The starting design is a 64-residue minibinder aimed at a DUF4253 domain-containing protein from Pseudomonas.

Target: MESPICLRNFTRMVAGTSFEDACAHGLTLDEQALQEWIGYQNNPISLLEQPLSALLVPVQQSCQALAAFPNGYFTSDLDPAKNFAVARHFSEVHGYELMGVGASYIGFVRAEPPDISHANVVAKDFCALYNTSDEDLQTRISAVAQAISGRTHLWLRYVE

Starting design: NELEDLLERLKKAKEESKKKDGSAKIIFVFGDAEDVVPPDIIDSVIKIDKPYDILEIFEKVLKL

Structure prediction before any mutation:
Amino acid sequence: MESPICLRNFTRMVAGTSFEDACAHGLTLDEQALQEWIGYQNNPISLLEQPLSALLVPVQQSCQALAAFPNGYFTSDLDPAKNFAVARHFSEVHGYELMGVGASYIGFVRAEPPDISHANVVAKDFCALYNTSDEDLQTRISAVAQAISGRTHLWLRYVE
Amino acid sequence: NELEDLLERLKKAKEESKKKDGSAKIIFVFGDAEDVVPPDIIDSVIKIDKPYDILEIFEKVLKL
Repeated sequence: MESPICLRNFTRMVAGTSFEDACAHGLTLDEQALQEWIGYQNNPISLLEQPLSALLVPVQQSCQALAAFPNGYFTSDLDPAKNFAVARHFSEVHGYELMGVGASYIGFVRAEPPDISHANVVAKDFCALYNTSDEDLQTRISAVAQAISGRTHLWLRYVE
Repeated sequence: NELEDLLERLKKAKEESKKKDGSAKIIFVFGDAEDVVPPDIIDSVIKIDKPYDILEIFEKVLKL
């Protein structure tokens, strides 16, 4: 099959969108959602118990696999261009390759688990995606870093 | 064993997709996301109907 129109349209749609654009969107991650995410980071099988499908997508970068999802799939959340920018950023900067897509989360895997120092750098970018008060920010960064450190996986909530 | 069989199926599918289209990546879809209609760009789909250690699968797929 030729490169489909949706892949060409996706490529045009994502051009020029940065990680900073996604951060400026300012997703909501309230305390309940943060604890849910921490739970999945601590026990990833609880997120992954549902049936899975592996999709083979003819793309050169894993983040481009987001073109496999309909344009309307992300309409109430980070839009497709911002989700691509986030996935690309975490891959290029932090070594997390996009590996999974679910209804509320996208999933990444890294070849080596980060130590706590690298986990703090990742956690700062993670927390930059979500509206967080200045007084809570350092506490949240610390909690996120603890949930990332020593693990090869990273879940990322992309819905409100 | 069943995990090794799954990983061999995934490896073969990736190699076939590479031969057909020049590049290939594997993305796992879980939960309700599978009900969303996949676009025409998908070369193939492999259903995973058993409870494997999915992090082990992710880590091994990264190396394919």

The binder's first strand, including K25 to F30, pairs through its backbone with two target strands, one running through S53 to V57 and the other through M99 to V101. Its second helix rests against target M99, V109 and W155. All structures and outcomes here are computational predictions, judged at the interface rather than measured. The baseline is the best design so far, and mutated positions always belong to the binder.

## Trial 1: Positions 10 and 44

The mutations are L to E at position 10, which grazes target A54, and S to A at 44, whose backbone pairs with target L56. Predicted binding is much weaker. A44 keeps the pairing, while E10 lies against L56. A charge in these hydrophobic surroundings may be costly.

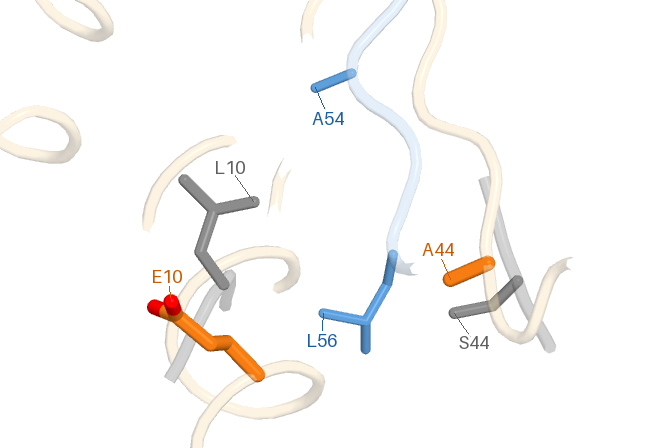
L10E and S44A near target A54 and L56, with old side chains gray, new ones orange and target residues blue. Throughout, dashed lines are the polar contacts of just the one model drawn; the text follows the consensus of the predictions, so the two can differ.

## Trial 2: Positions 27, 45 and 54

This trial makes I to W at position 27, V to Y at 45 and I to R at 54. I27 touches target A65, L98 and M99, V45 touches target L55, and I54 touches target L48 and L52. Predicted affinity falls. W27 reaches additional residues, including target F69, and the others keep their partners. Crowding, or arginine's charge beside leucines, could outweigh the added contact.

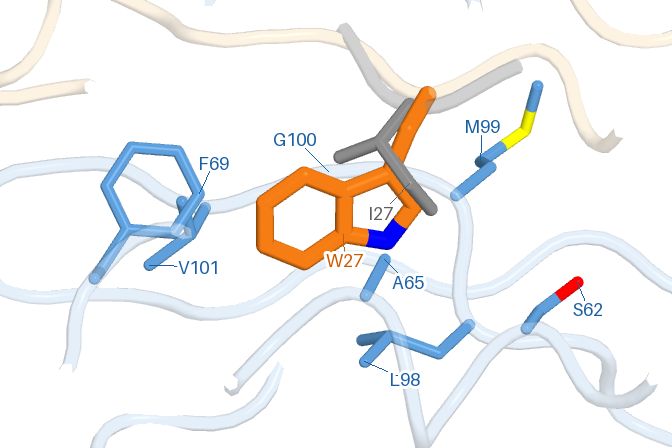
I27W among target A65, F69, L98 and M99.

## Trial 3: Positions 28 and 43

F to T at position 28 replaces a ring lying on target A54 and M99, and D to Y at 43 replaces a contact with target L56 and P58. The pair is predicted to be very harmful. T28 keeps the strand pairing and adds a hydrogen bond to M99's backbone but loses the packing, probably a poor exchange. Y43 also gives up a backbone bond to L56.

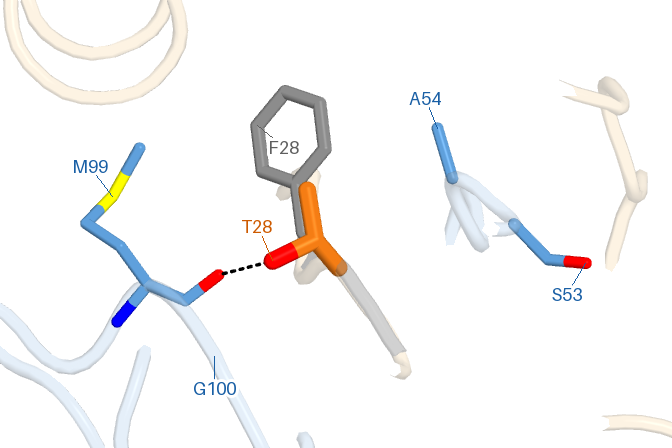
F28T beside target A54 and M99.

## Trial 4: Positions 41, 43 and 62

Here the mutations are I to M at position 41, D to G at 43 and L to K at 62. I41 touches target P4, C6, V57, A67 and A68, D43 touches L56 and P58, and L62 covers a patch including M99 and V109. Predicted binding is about unchanged. M41 retains V57 and A68, G43 loses contact, and K62 bonds to the backbone of target R110 and A111, perhaps offsetting lost packing.

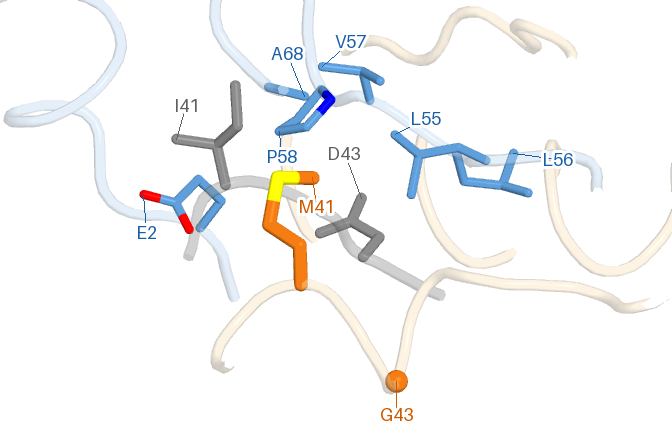
I41M and D43G near target L56, V57 and A68, with the old binder overlaid on the new pose.

## Trial 5: Positions 40 and 59

D to N at position 40, which has no stable target contact, accompanies E to F at 59, which hydrogen-bonds to target T152. The changes are predicted to be harmless, though no help. N40 remains out of contact, and F59 still rests on T152, suggesting that the hydrogen bond is dispensable.

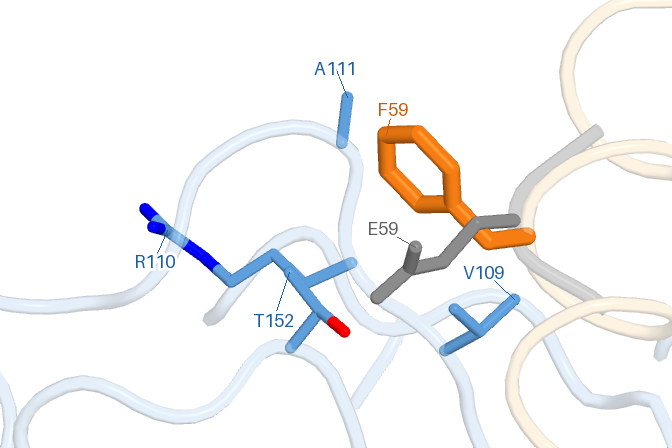
E59F beside target T152 and V109.

## Trial 6: Positions 21, 28 and 36

The trial combines D to E at position 21, F to Y at 28 and V to I at 36. The old residues touch, respectively, target P58, the A54 and M99 pair, and Y73. The result is inferior by the score. These contacts all survive, and I36 adds target F69, so they do not explain the decline. Tyrosine's hydroxyl may suit its hydrophobic surroundings poorly.

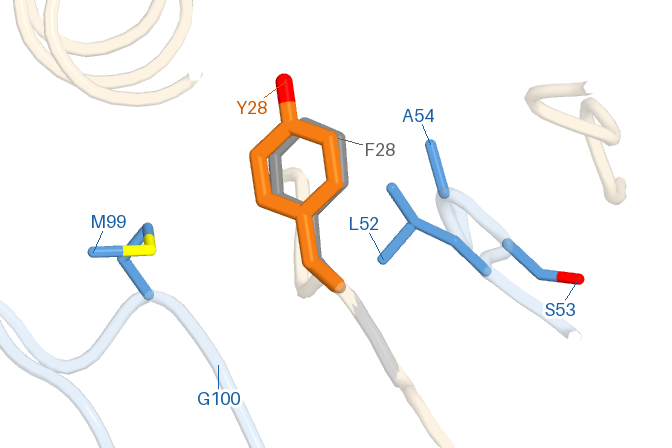
F28Y near target L52, A54 and M99.

## Trial 7: Positions 27, 43 and 44

I to A at position 27 shortens the side chain touching target A65, L98 and M99. It comes with D to G at 43 and S to F at 44, both paired with target L56. Predicted affinity falls sharply. A27 touches target F69 but loses those three partners, while F44 leans on L56. Since G43 was tolerated earlier, a cavity at 27 or bulk at 44 is the likelier cause.

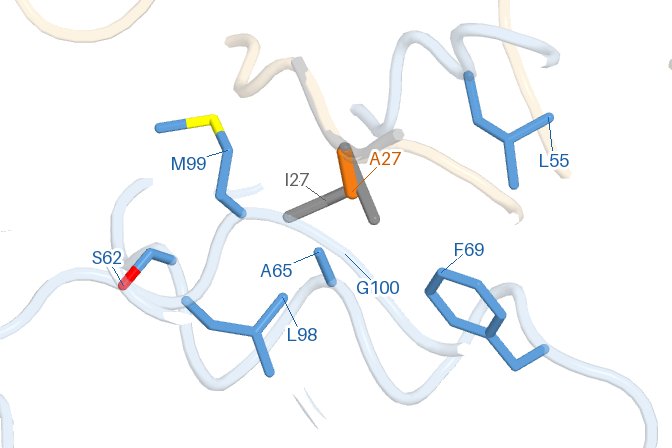
I27A near target A65, F69, L98 and M99.

## Trial 8: Positions 29, 31 and 58

The mutations are V to I at position 29, G to R at 31 and F to N at 58. V29 touches target L55 and F69, G31's backbone bonds to Q50, and F58 covers M99, V109 and W155. Predicted binding is weaker. I29 keeps its partners, R31 trades Q50 for target A103, and N58 no longer reaches W155. Losing either glycine's flexibility or the aromatic cover could be responsible.

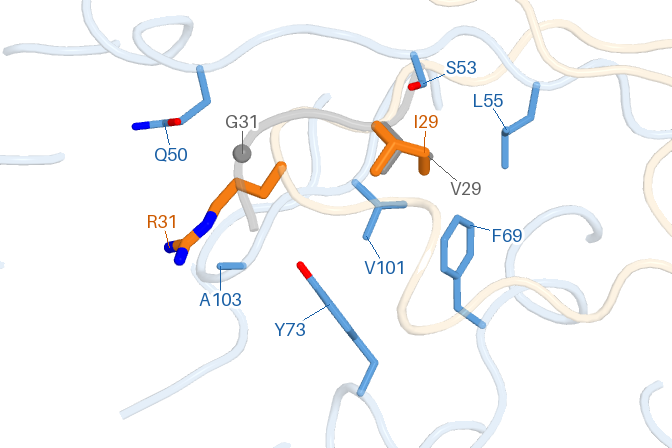
V29I and G31R near target Q50, L55, F69 and A103.

## Trial 9: Positions 13, 25 and 29

A to I at position 13 and K to F at 25 join V to I at 29. A13 touches target L56, K25 forms a salt bridge with target E97, and V29 touches target L55 and F69. The combination is predicted to be harmful. I13 stays on L56, F25 adds target Q60 but cannot bridge to E97, and I29 loses L55. No single cause can be isolated.

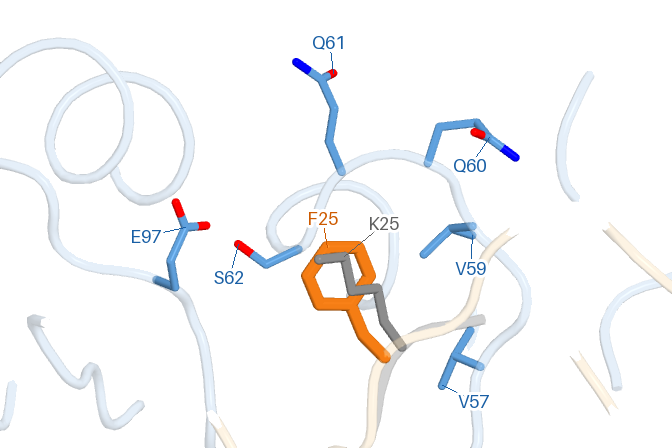
K25F near target Q60, Q61 and E97.

## Trial 10: Positions 28 and 43

F to T at position 28, over target A54 and M99, now pairs with D to F at 43, beside target L56 and P58. The design is far inferior by the score. T28 again loses its packing, although F43 preserves the backbone bond to L56. The similarity to trial 3 points toward threonine, though both trials also put a ring at 43.

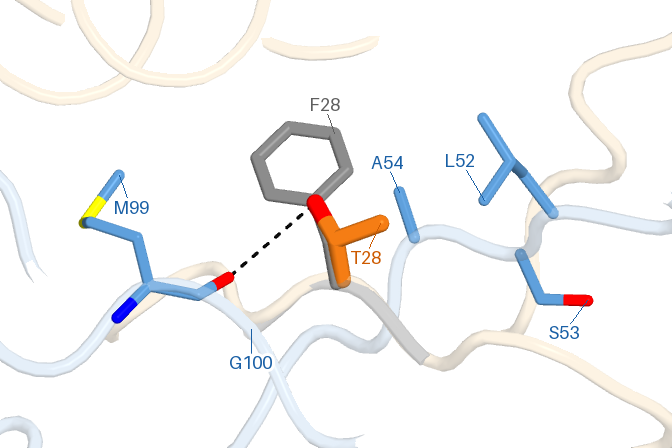
F28T near target L52, A54 and M99.

## Trial 11: Positions 28, 58 and 62

Three residues that touch target M99 change: F to N at position 28, F to E at 58 and L to Q at 62. Predicted binding is far weaker. N28 holds only hydrogen bonds, E58 loses target V109 and W155, and Q62 retains only V109. Polar side chains probably cannot replace the hydrophobic cover over this patch.

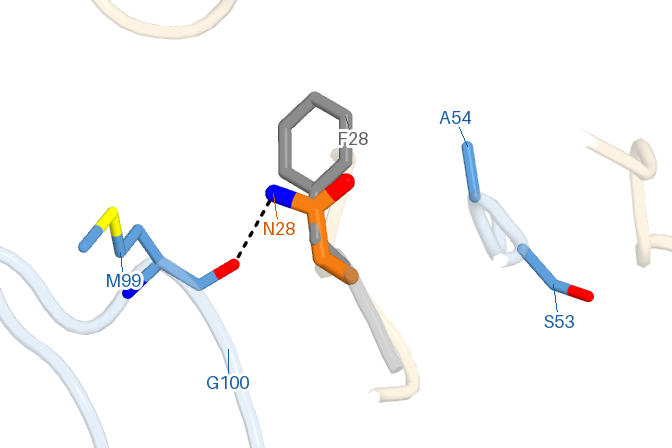
N in place of F28, beside target A54 and M99.

## Trial 12: Positions 10 and 62

L to E at position 10, lightly touching target A54, is combined with L to M at 62, which spans target E97, M99 and V109 to A111. Predicted affinity drops steeply. E10 skims target L56, and M62 loses E97 and M99. As in trial 1, binder D21 and I26 lose contacts, suggesting that E10 disturbs how the first helix sits.

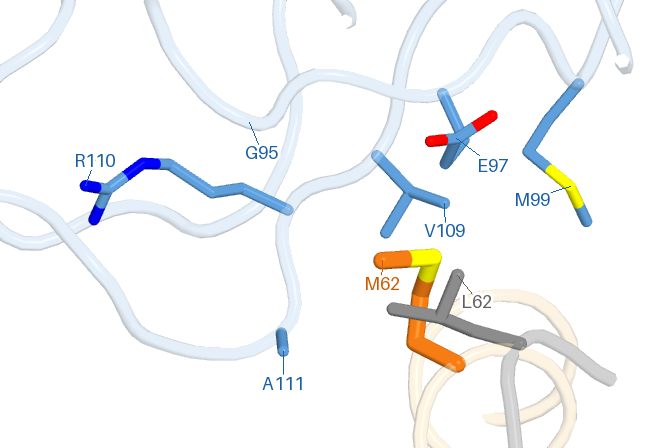
L62M near target E97, M99, V109 and A111.

## Trial 13: Positions 24, 44 and 48

This trial makes A to Y at position 24, S to Q at 44 and I to L at 48. A24 brushes target V57 to V59, while S44 and I48 pair with target L56 and L52, respectively. Predicted binding weakens. All three gain packing, but binder D21 and D43 lose target P58. The bulky Y24, now against P58, may displace them.

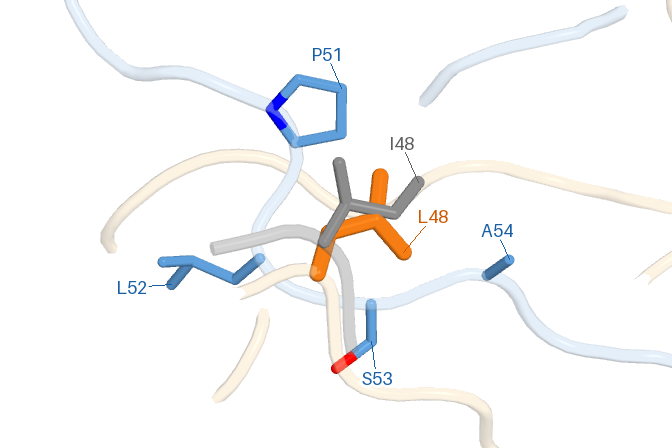
I48L beside target L52 and S53.

## Trial 14: Positions 17, 29 and 55

The mutations are S to T at position 17, V to F at 29 and L to E at 55. S17 has no lasting contact, V29 touches target L55 and F69, and binder L55 touches target H153. Predicted affinity rises, and all three enter the baseline.

T17 reaches target L56 and P58, and F29 lies against target S53 and F69. E55 forms a salt bridge with target R151 and a hydrogen bond with H153. Aromatic packing and complementary charge are both plausible contributors. Binder K25 loses its salt bridge, so that bond appears inessential.

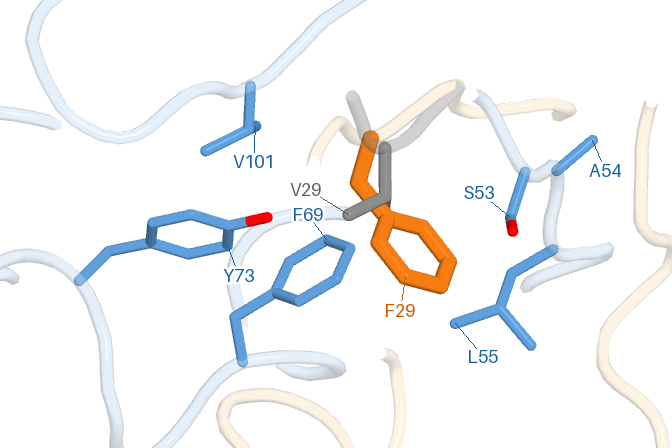
V29F near target S53, L55 and F69.

## Trial 15: Positions 41 and 57

On the new baseline, I to M at position 41, which now only grazes target L55 and A68, accompanies I to L at 57, which has no steady contact. The pair is predicted to be helpful, and both are carried forward. M41 settles on target V57 and A68, while binder L57 brushes target L52. Methionine's reach may restore a loosened contact, but it brought no net gain in trial 4, so background or L57 may matter.

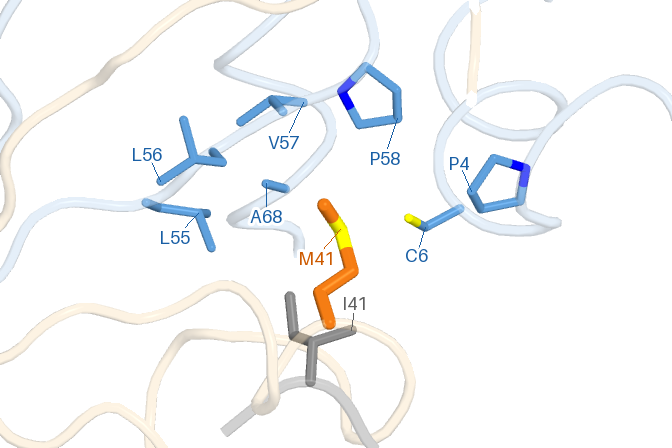
I41M near target V57 and A68.

## Trial 16: Positions 28, 36 and 55

The trial makes F to M at position 28, V to L at 36 and E to Q at 55. F28 touches target L52, A54 and M99, V36 touches F69 and Y73, and E55 bonds to R151 and H153. Predicted affinity holds roughly level, and the baseline stays. M28 still covers A54 and M99, L36 keeps Y73, and Q55 bonds only to H153. Neither the ring at 28 nor the salt bridge appears essential.

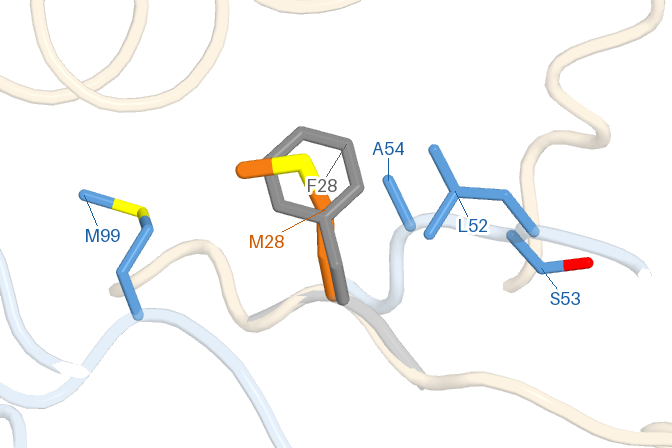
F28M beside target A54 and M99.

## Trial 17: Positions 30 and 44

F to V at position 30 replaces a residue that touches target L52 and bonds through its backbone to Y73 and V101. S to Q at 44 changes a partner of target L56. The design is about equal by the score and is not adopted. V30 retains only the Y73 bond, while Q44 keeps its contacts. The ring at 30 seems to contribute little in this background.

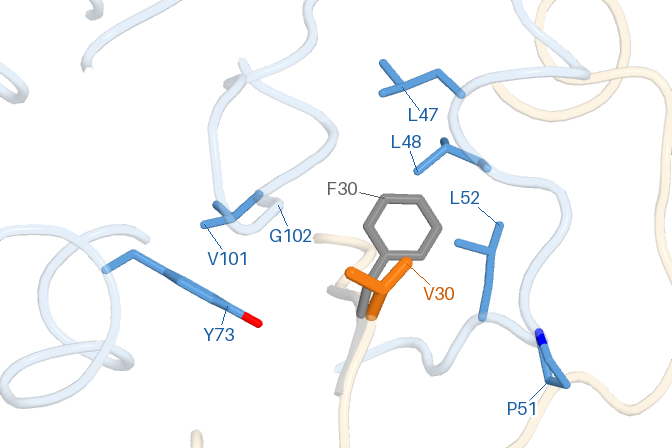
F30V near target L52, Y73 and V101.

## What the target favors

The best design comes from trial 15 and carries T17, F29, M41, E55 and L57. Its modelled interface is confident, and its predicted binding is much stronger than the start's.

Final design: NELEDLLERLKKAKEETKKKDGSAKIIFFFGDAEDVVPPDMIDSVIKIDKPYDIEELFEKVLKL

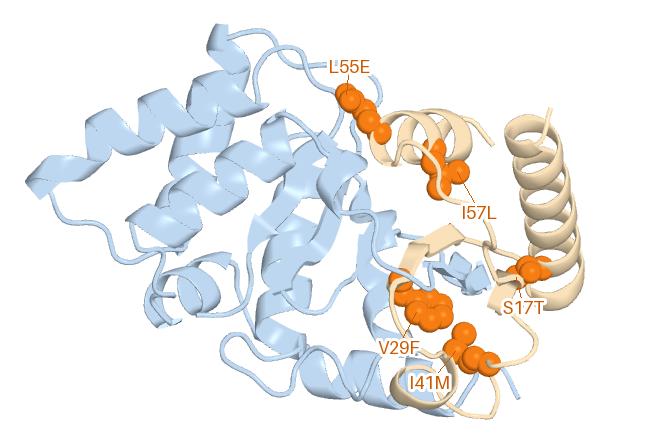
The final complex, with the target pale blue, the binder pale orange and the changed side chains as orange spheres.

The predictions favor a binder strand that pairs with both target strands and covers their hydrophobic surface. Binder position 27 does best with isoleucine, as designs with alanine or tryptophan fare worse. Position 28 suits a large nonpolar side chain, F or M, over target A54 and M99, with F58 covering the adjoining M99, V109 and W155. Around that core, the favored combination places F29 against target F69, M41 against V57 and A68, T17 near P58, and E or Q at 55 to hydrogen-bond with H153.

Binder positions 30, 59 and 62 tolerate some change. The predictions argue against glutamate at 10, small polar residues at 28 and polar replacements at 58, although each was tested only alongside other mutations. Extra bulk is no guarantee either, since several designs gain contacts and still lose predicted affinity.